Student: The target is a DUF4384 domain-containing protein from an unclassified Bradyrhizobium.

Target sequence: MRLFRPVGVVSFCLAVTASAVAWAQNANPASVTLRMMPEKSVDIGTKVSFRVSTKKAGYLLLLDVDADGKMSQIFPSPELLARSAGKDINFVKAGDELQVPTAAAKQQGFEYVITPPTGTATVVAILSERRVQILDLPDLPKKLQTQADAVTYLATWTSELRIPDSDSGKLLQNSWSFDVKQYSIQ

Starting minibinder: RIRYAITPKSIKYIIDSLEYLIEQGDLRLLRRLVYYFYENNPDAKELREYLKKLAEKFGFRLPIQ

Backbone model:
Amino acid sequence: MRLFRPVGVVSFCLAVTASAVAWAQNANPASVTLRMMPEKSVDIGTKVSFRVSTKKAGYLLLLDVDADGKMSQIFPSPELLARSAGKDINFVKAGDELQVPTAAAKQQGFEYVITPPTGTATVVAILSERRVQILDLPDLPKKLQTQADAVTYLATWTSELRIPDSDSGKLLQNSWSFDVKQYSIQ
Amino acid sequence: RIRYAITPKSIKYIIDSLEYLIEQGDLRLLRRLVYYFYENNPDAKELREYLKKLAEKFGFRLPIQ
């Protein structure tokens, strides 16, 4: 009598949560496309990079939401921000493709590295119509400690943001586009 | 999570960038970047000592780690 338990296909379900997918698609699907390299499953210590393609011009931000729901901005990177006086350091033209870290940043020795905690995490690409280089990310309430809750909170928070008009100073509603890539840290 | 990490090559570039920012006088951005590099580079002892000196000079409070 043969009892076979075939080893299942090595497959990591990088399931994007229903909320994160809905948020990205509802906000402005197909205006920004994010690719993470390597994709899907990564070990702690792995070096990662991103390619971002846009159909519209705008100001690009990348955020990371870790397995505990902690959000941080990873692009524009701090060294770019330090030299941003009078410059659109994160502007992307329609039809452009951007590598992150940029070639210049790599040449200067900067890299993205996977660190704890393990589990499911998410990178969010955000394309802003108006000039935005830094998001003051809110502290998450303790009750919102899943990655899906953090992404839902981010989507709500960004929809409420108002950006000062350069001419009038009046706070105006901004147009945002999003793409979301889930990944697993081993 | 994703950490924007440094290598020995990038330490000089970070220091030069922060000194440029000091020259421009944007202390709010300086404080944010000092916090960022400090928290995200726990093993970069030389950089962390420089950042502590900046924080002391400008009155920034660094997180304890």

Tutor: All the structures and binding effects we discuss are computed predictions, not laboratory measurements.

Student: Is the predicted effect of the binder replacement Tyr13Phe on affinity positive, negative, or null?

Tutor: Negative. Tyr13, in the binder's first helix, lies against the target's Glu79, Arg83, Gln108 and Phe110 and hydrogen bonds to Arg83. Phenylalanine keeps the ring but lacks the hydroxyl, and this variant cannot be placed reliably on the target. That suggests the hydroxyl helps anchor the helix. The starting design remains the incumbent, our best so far.

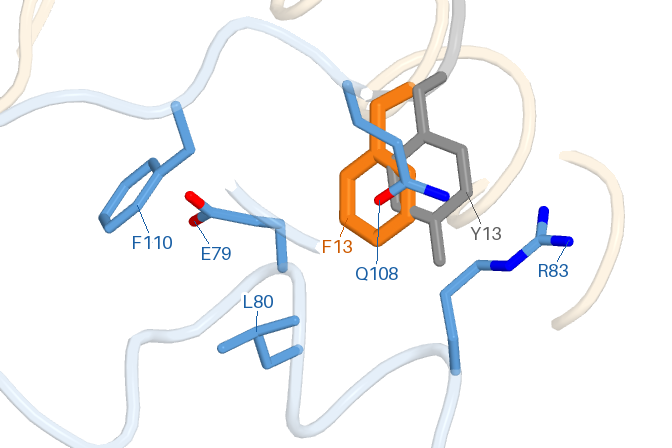
Tyr13Phe near the target's Glu79, Arg83, Gln108 and Phe110, with the old side chain gray, the new one orange and target residues blue. In every panel, a dashed line is a polar contact in that particular model; only those that persist from model to model count as bonds in the text.

Student: Relative to the incumbent, would Ala5Leu be expected to raise or lower binding?

Tutor: Neither; it would likely leave binding about the same. Ala5, just past the binder's opening strand, makes a backbone hydrogen bond with the target's Glu111. Leucine preserves it and adds packing against Glu111 and Val113. Nearby contacts shuffle, with the binder's Tyr4 gaining a bond to the target's Ser77 while Ile6 and Thr7 loosen their hold, so gains and losses may cancel. Alanine stays.

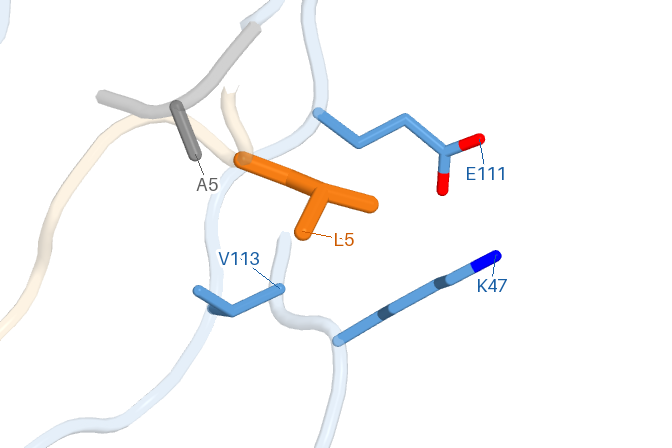
Ala5Leu beside the target's Glu111 and Val113.

Student: Would you label the Ile6Arg variant a predicted gain, loss, or neutral for binding?

Tutor: A loss. Ile6, in the loop before the first helix, rests on the target's Phe110. Arginine finds no lasting contact, and the binder's Thr7 stops packing against the target's Gly109. A long, charged side chain probably suits this nonpolar spot poorly, so isoleucine is kept.

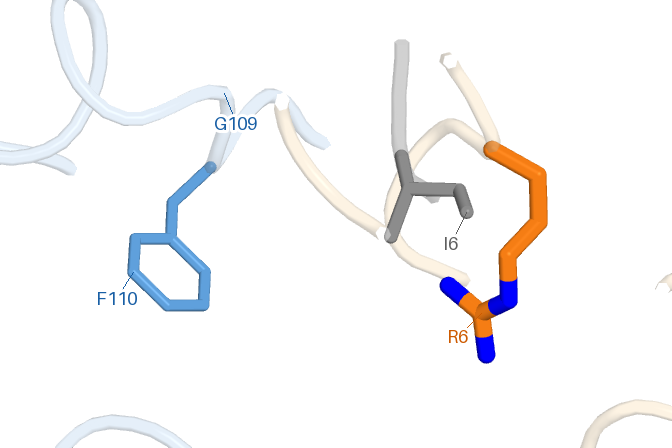
Ile6Arg with the target's Gly109 and Phe110.

Student: Judge the Lys9Pro variant: does modelled binding drop?

Tutor: Yes, it drops. Lys9, early in the first helix, hydrogen bonds to the backbone of the target's Gln107 and leans on Gln108. Proline, which has no hydrogen bond donor and restricts the backbone, holds neither contact. The binder's Arg32 picks up packing with the target's Ile134, apparently too little to compensate. Lysine stays.

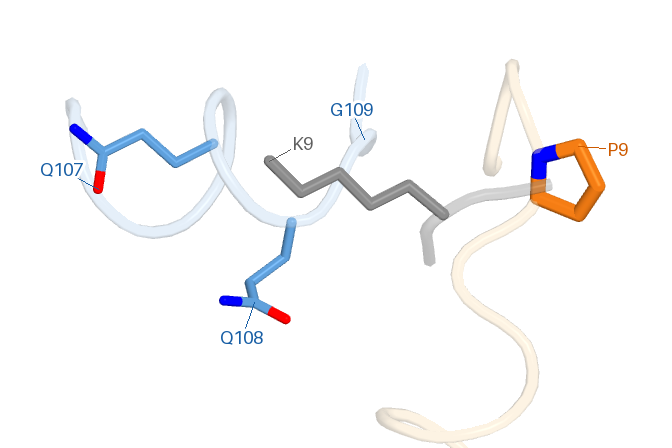
Lys9Pro next to the target's Gln107, Gln108 and Gly109.

Student: Does Ser10Asn hurt the binder's predicted binding?

Tutor: No, it helps. Ser10, also in the first helix, packs against the target's Gly109 and Phe110 and shares a backbone hydrogen bond with Gln108. Asparagine keeps the packing but bonds to the backbone of Gly109 instead, which its longer amide side chain may be well placed to reach.

Elsewhere, the binder's Tyr4 bonds to the target's Ser77 and Arg32 meets Ile134, while Tyr4 leaves Pro78, Ile6 leaves Phe110, and Thr7 loses its bond to the Gly109 backbone. The benefit may therefore involve a wider resettling. This variant becomes the incumbent.

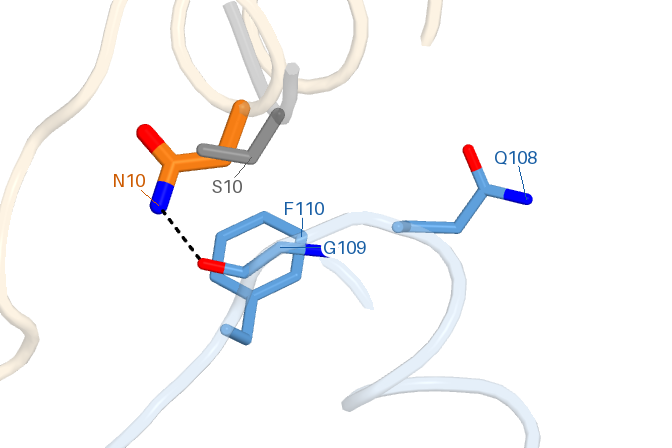
Ser10Asn alongside the target's Gln108, Gly109 and Phe110.

Student: Is the computed effect of Phe37Tyr positive, negative, or null?

Tutor: Essentially null. Phe37, in the binder's second helix, sits against the target's Pro78. Tyrosine does the same and adds a hydrogen bond to the backbone of Glu79. A new bond need not pay, perhaps because its partners must give up water to form it. The incumbent stands.

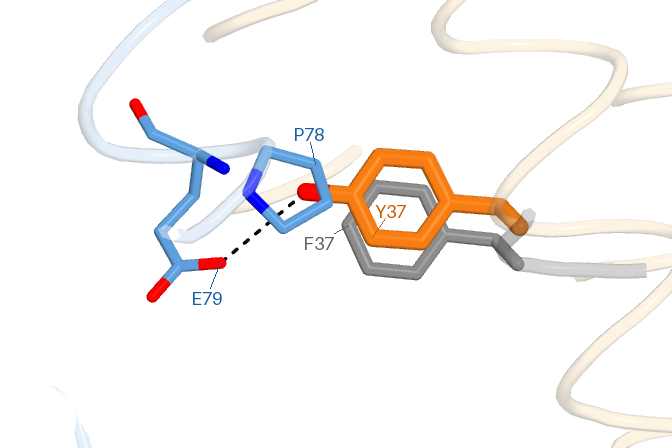
Phe37Tyr by the target's Pro78 and Glu79.

Student: Would Leu21Ser be expected to raise or lower binding?

Tutor: Lower it, most likely. Leu21, in the first helix, covers the target's Ala82, and small, polar serine makes no consistent contact. Farther off, the binder's Tyr4 trades its bonds to the target's Ser77 and Glu79 for one to Tyr112. Losing the nonpolar support seems to let the binder shift, and leucine is retained.

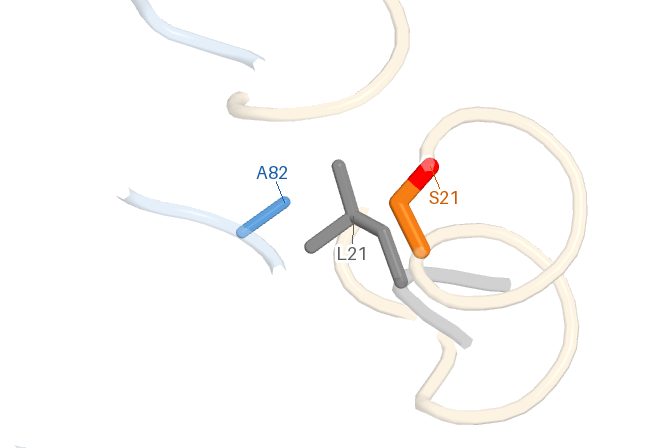
Leu21Ser opposite the target's Ala82.

Student: Is Asp16Glu a gain, a loss, or neutral in the predictions?

Tutor: A gain. Asp16, in the first helix, only grazes the target's Arg83, and the same is true of glutamate. The only other change is that the binder's Arg1 stops packing against the target's Lys70, so the contacts don't explain the result. Glutamate generally favors helices more than aspartate does, which is one possibility. The new incumbent carries Asn10 and Glu16.

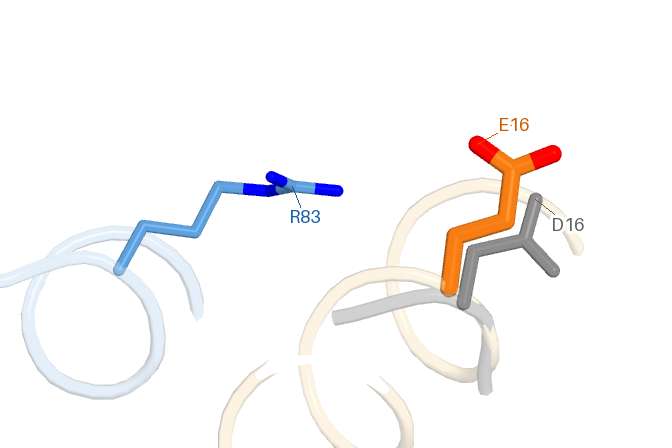
Asp16Glu near the target's Arg83.

Student: With Arg32Phe, does predicted binding drop?

Tutor: Yes, it drops sharply. Arg32, in the second helix, packs against the target's Ile134 and forms a salt bridge with Asp136. Phenylalanine still reaches Ile134 but has no charge to offer Asp136, and the binder's Ser17 also slips off the target's Glu79. The missing salt bridge is the likeliest cause. Arginine stays.

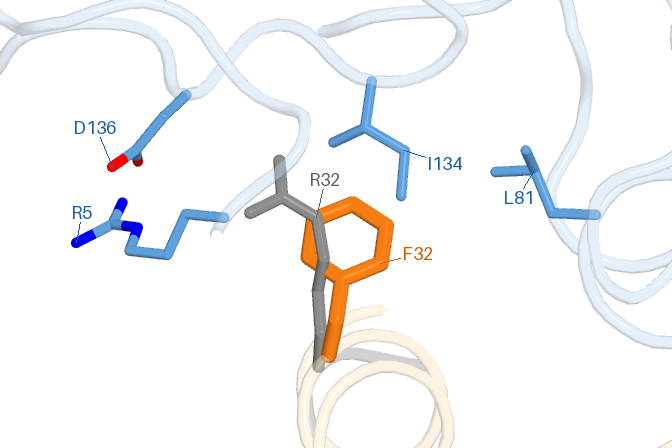
Arg32Phe with the target's Leu81, Ile134 and Asp136.

Student: Does Tyr13Asn hurt binding in the models?

Tutor: Yes, it hurts badly. As with phenylalanine, no trustworthy bound arrangement emerges. Asparagine can hydrogen bond, but is probably too short to span the target's Glu79, Arg83, Gln108 and Phe110 as tyrosine does. Together, the two replacements suggest that this position needs both the ring and its polar tip. Tyr13 is kept.

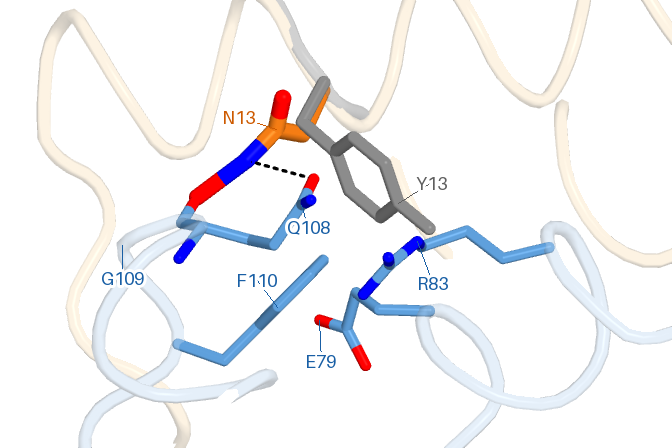
Tyr13Asn among the target's Glu79, Arg83, Gln108 and Phe110.

Student: Is the predicted effect of Tyr4Gln positive, negative, or null?

Tutor: Positive. In the incumbent, Tyr4 of the opening strand hydrogen bonds to the target's Ser77 and Glu79 and packs against them, Phe110 and Tyr112. Glutamine gives up Ser77 and the packing on Glu79, yet keeps the Glu79 bond and touches both aromatic rings. A slimmer, flexible side chain may fit more comfortably, though the contacts alone don't show why. Gln4 joins Asn10 and Glu16 in the incumbent.

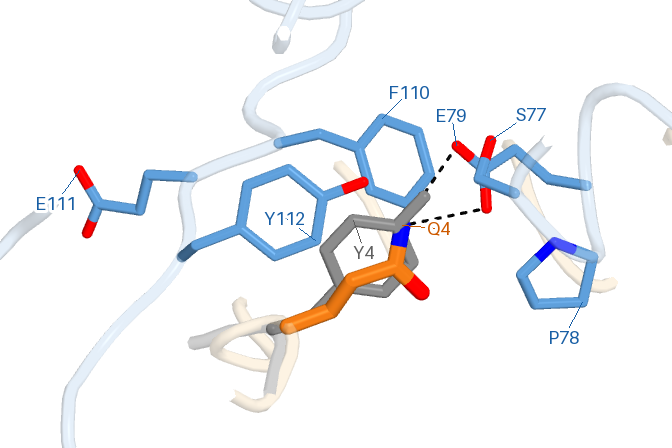
Tyr4Gln amid the target's Ser77, Glu79, Phe110 and Tyr112.

Student: Should we expect Tyr36His to raise or lower binding?

Tutor: Neither; it would likely change little. Tyr36, in the second helix, lies on the target's Pro78, and histidine does too, so a smaller ring appears to be enough. The binder's Arg32 adds a bond to the backbone of the target's Leu135, without evident benefit. The incumbent keeps tyrosine.

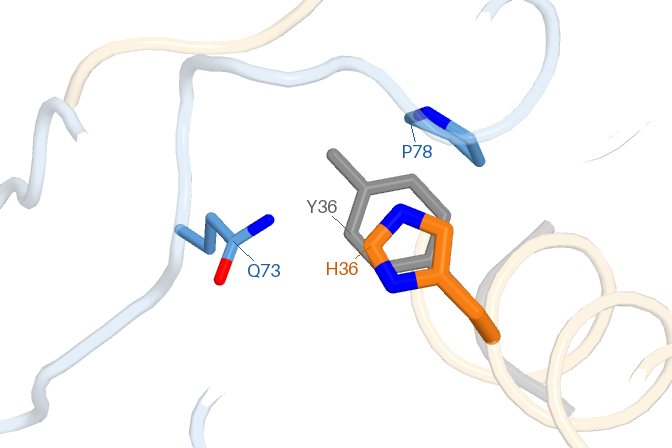
Tyr36His near the target's Gln73 and Pro78.

Student: On the incumbent that now has Gln4, is Arg32Phe a predicted gain, loss, or neutral?

Tutor: A loss again, though less severe. Contact with the target's Ile134 survives, while the Asp136 salt bridge and the packing of the binder's Ser17 on Glu79 disappear. This time the binder's Tyr36 bonds to the backbone of the target's Gln73, which might soften the loss. The repeat strengthens the case for a positive charge here, and Arg32 stays.

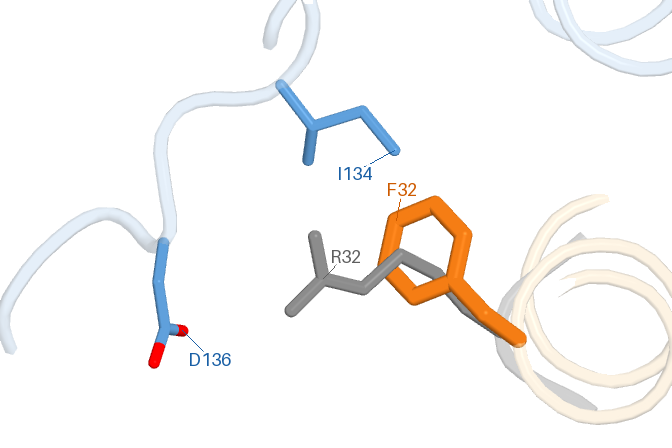
Arg32Phe facing the target's Ile134 and Asp136.

Student: Judge Arg1Met: does computed binding drop?

Tutor: No, it holds about steady. Arg1 begins the binder's strand, forming a salt bridge with the target's Asp66 but also lying close to the positive Lys70. Methionine removes both attraction and repulsion, which may offset each other. It still packs against Asp66, keeps the backbone bonding to Thr115, and adds a backbone bond with Pro116. The main chain seems to matter most here. The incumbent is unchanged.

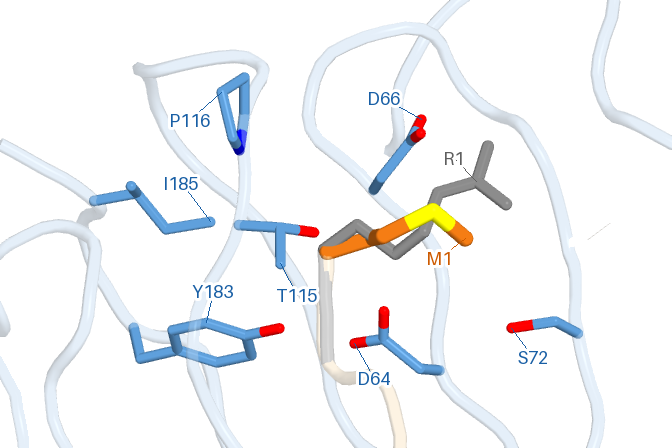
Arg1Met beside the target's Asp66, Thr115 and Pro116.

Student: Is Leu29Val predicted to hurt binding?

Tutor: Yes, severely. Leu29, in the second helix, only brushes the target's Leu81 and Ile134, and valine actually packs against Ile134. However, the binder's Ser17 and Phe37 lose the target's Glu79, and Tyr20 loses Ala85. Valine is shorter, branches near the backbone and is less suited to helices, so it may disturb how the binder's helices sit together. Leucine stays.

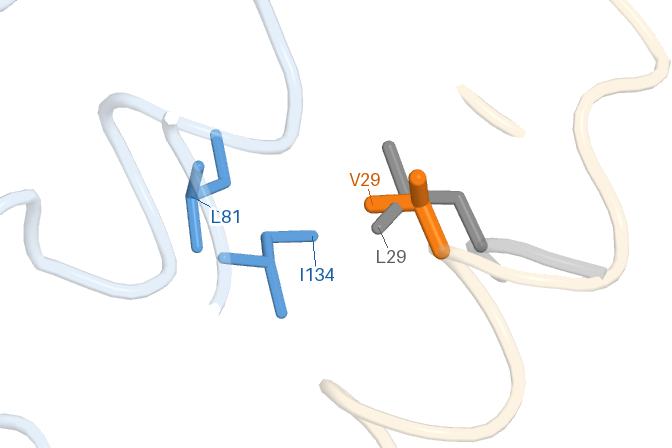
Leu29Val near the target's Leu81 and Ile134.

Student: On the present incumbent, is the predicted effect of Phe37Tyr positive, negative, or null?

Tutor: Close to null, as before. Phe37 now packs against the target's Glu79 as well as Pro78. Tyrosine keeps Pro78 and exchanges the Glu79 packing for hydrogen bonds to its backbone and side chain. This looks like an even trade, and phenylalanine remains.

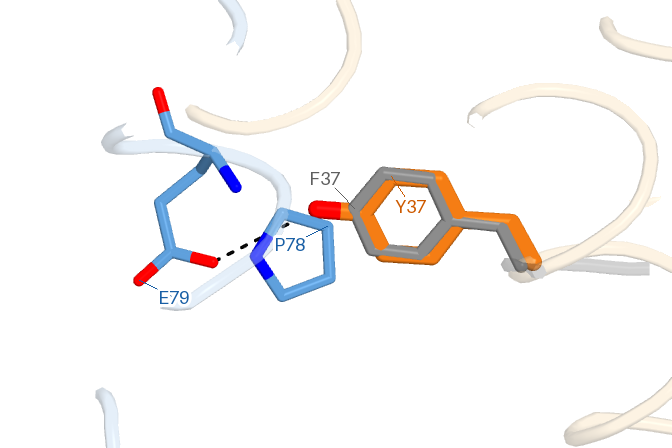
Phe37Tyr against the target's Pro78 and Glu79.

Student: Which design comes out best overall?

Tutor: The one carrying Tyr4Gln, Ser10Asn and Asp16Glu. It is predicted to bind far better than the start, and its interface is modelled with confidence.

Final sequence: RIRQAITPKNIKYIIESLEYLIEQGDLRLLRRLVYYFYENNPDAKELREYLKKLAEKFGFRLPIQ

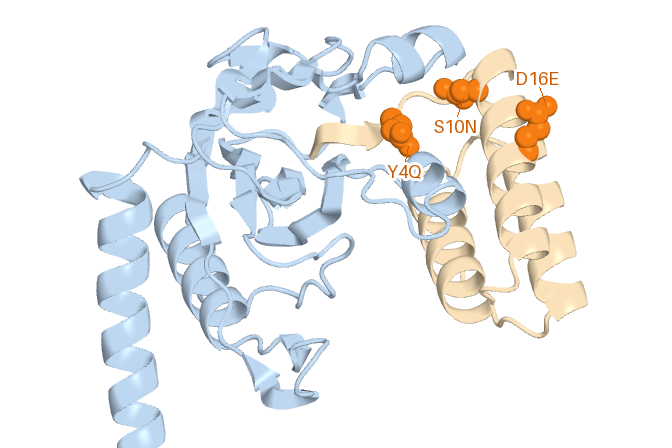
The whole final complex, with the target pale blue, the binder pale orange and the side chains that differ from the start as orange spheres.

Student: What does this target want from a binder?

Tutor: The predictions favor an opening segment whose backbone pairs with the target's strand at Glu111, Val113 and Thr115. The binder's Ile2, never varied, nestles among the target's Val48, Phe50, Ile74, Tyr112 and Tyr183. At binder position 4, glutamine is preferred to tyrosine, still bonding to the target's Glu79.

In the first helix, they favor Lys9 and Asn10 bonding to the target's backbone at Gln107 and Gly109, Tyr13 offering a ring and hydroxyl near Arg83, and nonpolar Leu21 over Ala82. Glutamate is preferred at position 16, for uncertain reasons. In the second helix, they favor leucine at 29, a positive side chain at 32 for the target's Asp136, and rings at 36 and 37 against Pro78.

Binder positions 1, 5, 36 and 37 tolerate the replacements tried, but extra contacts there bring no predicted gain. The models argue against arginine at 6, proline at 9 and serine at 21, and most strongly against shrinking Tyr13 to asparagine, shortening Leu29 to valine, or giving up the charge of Arg32.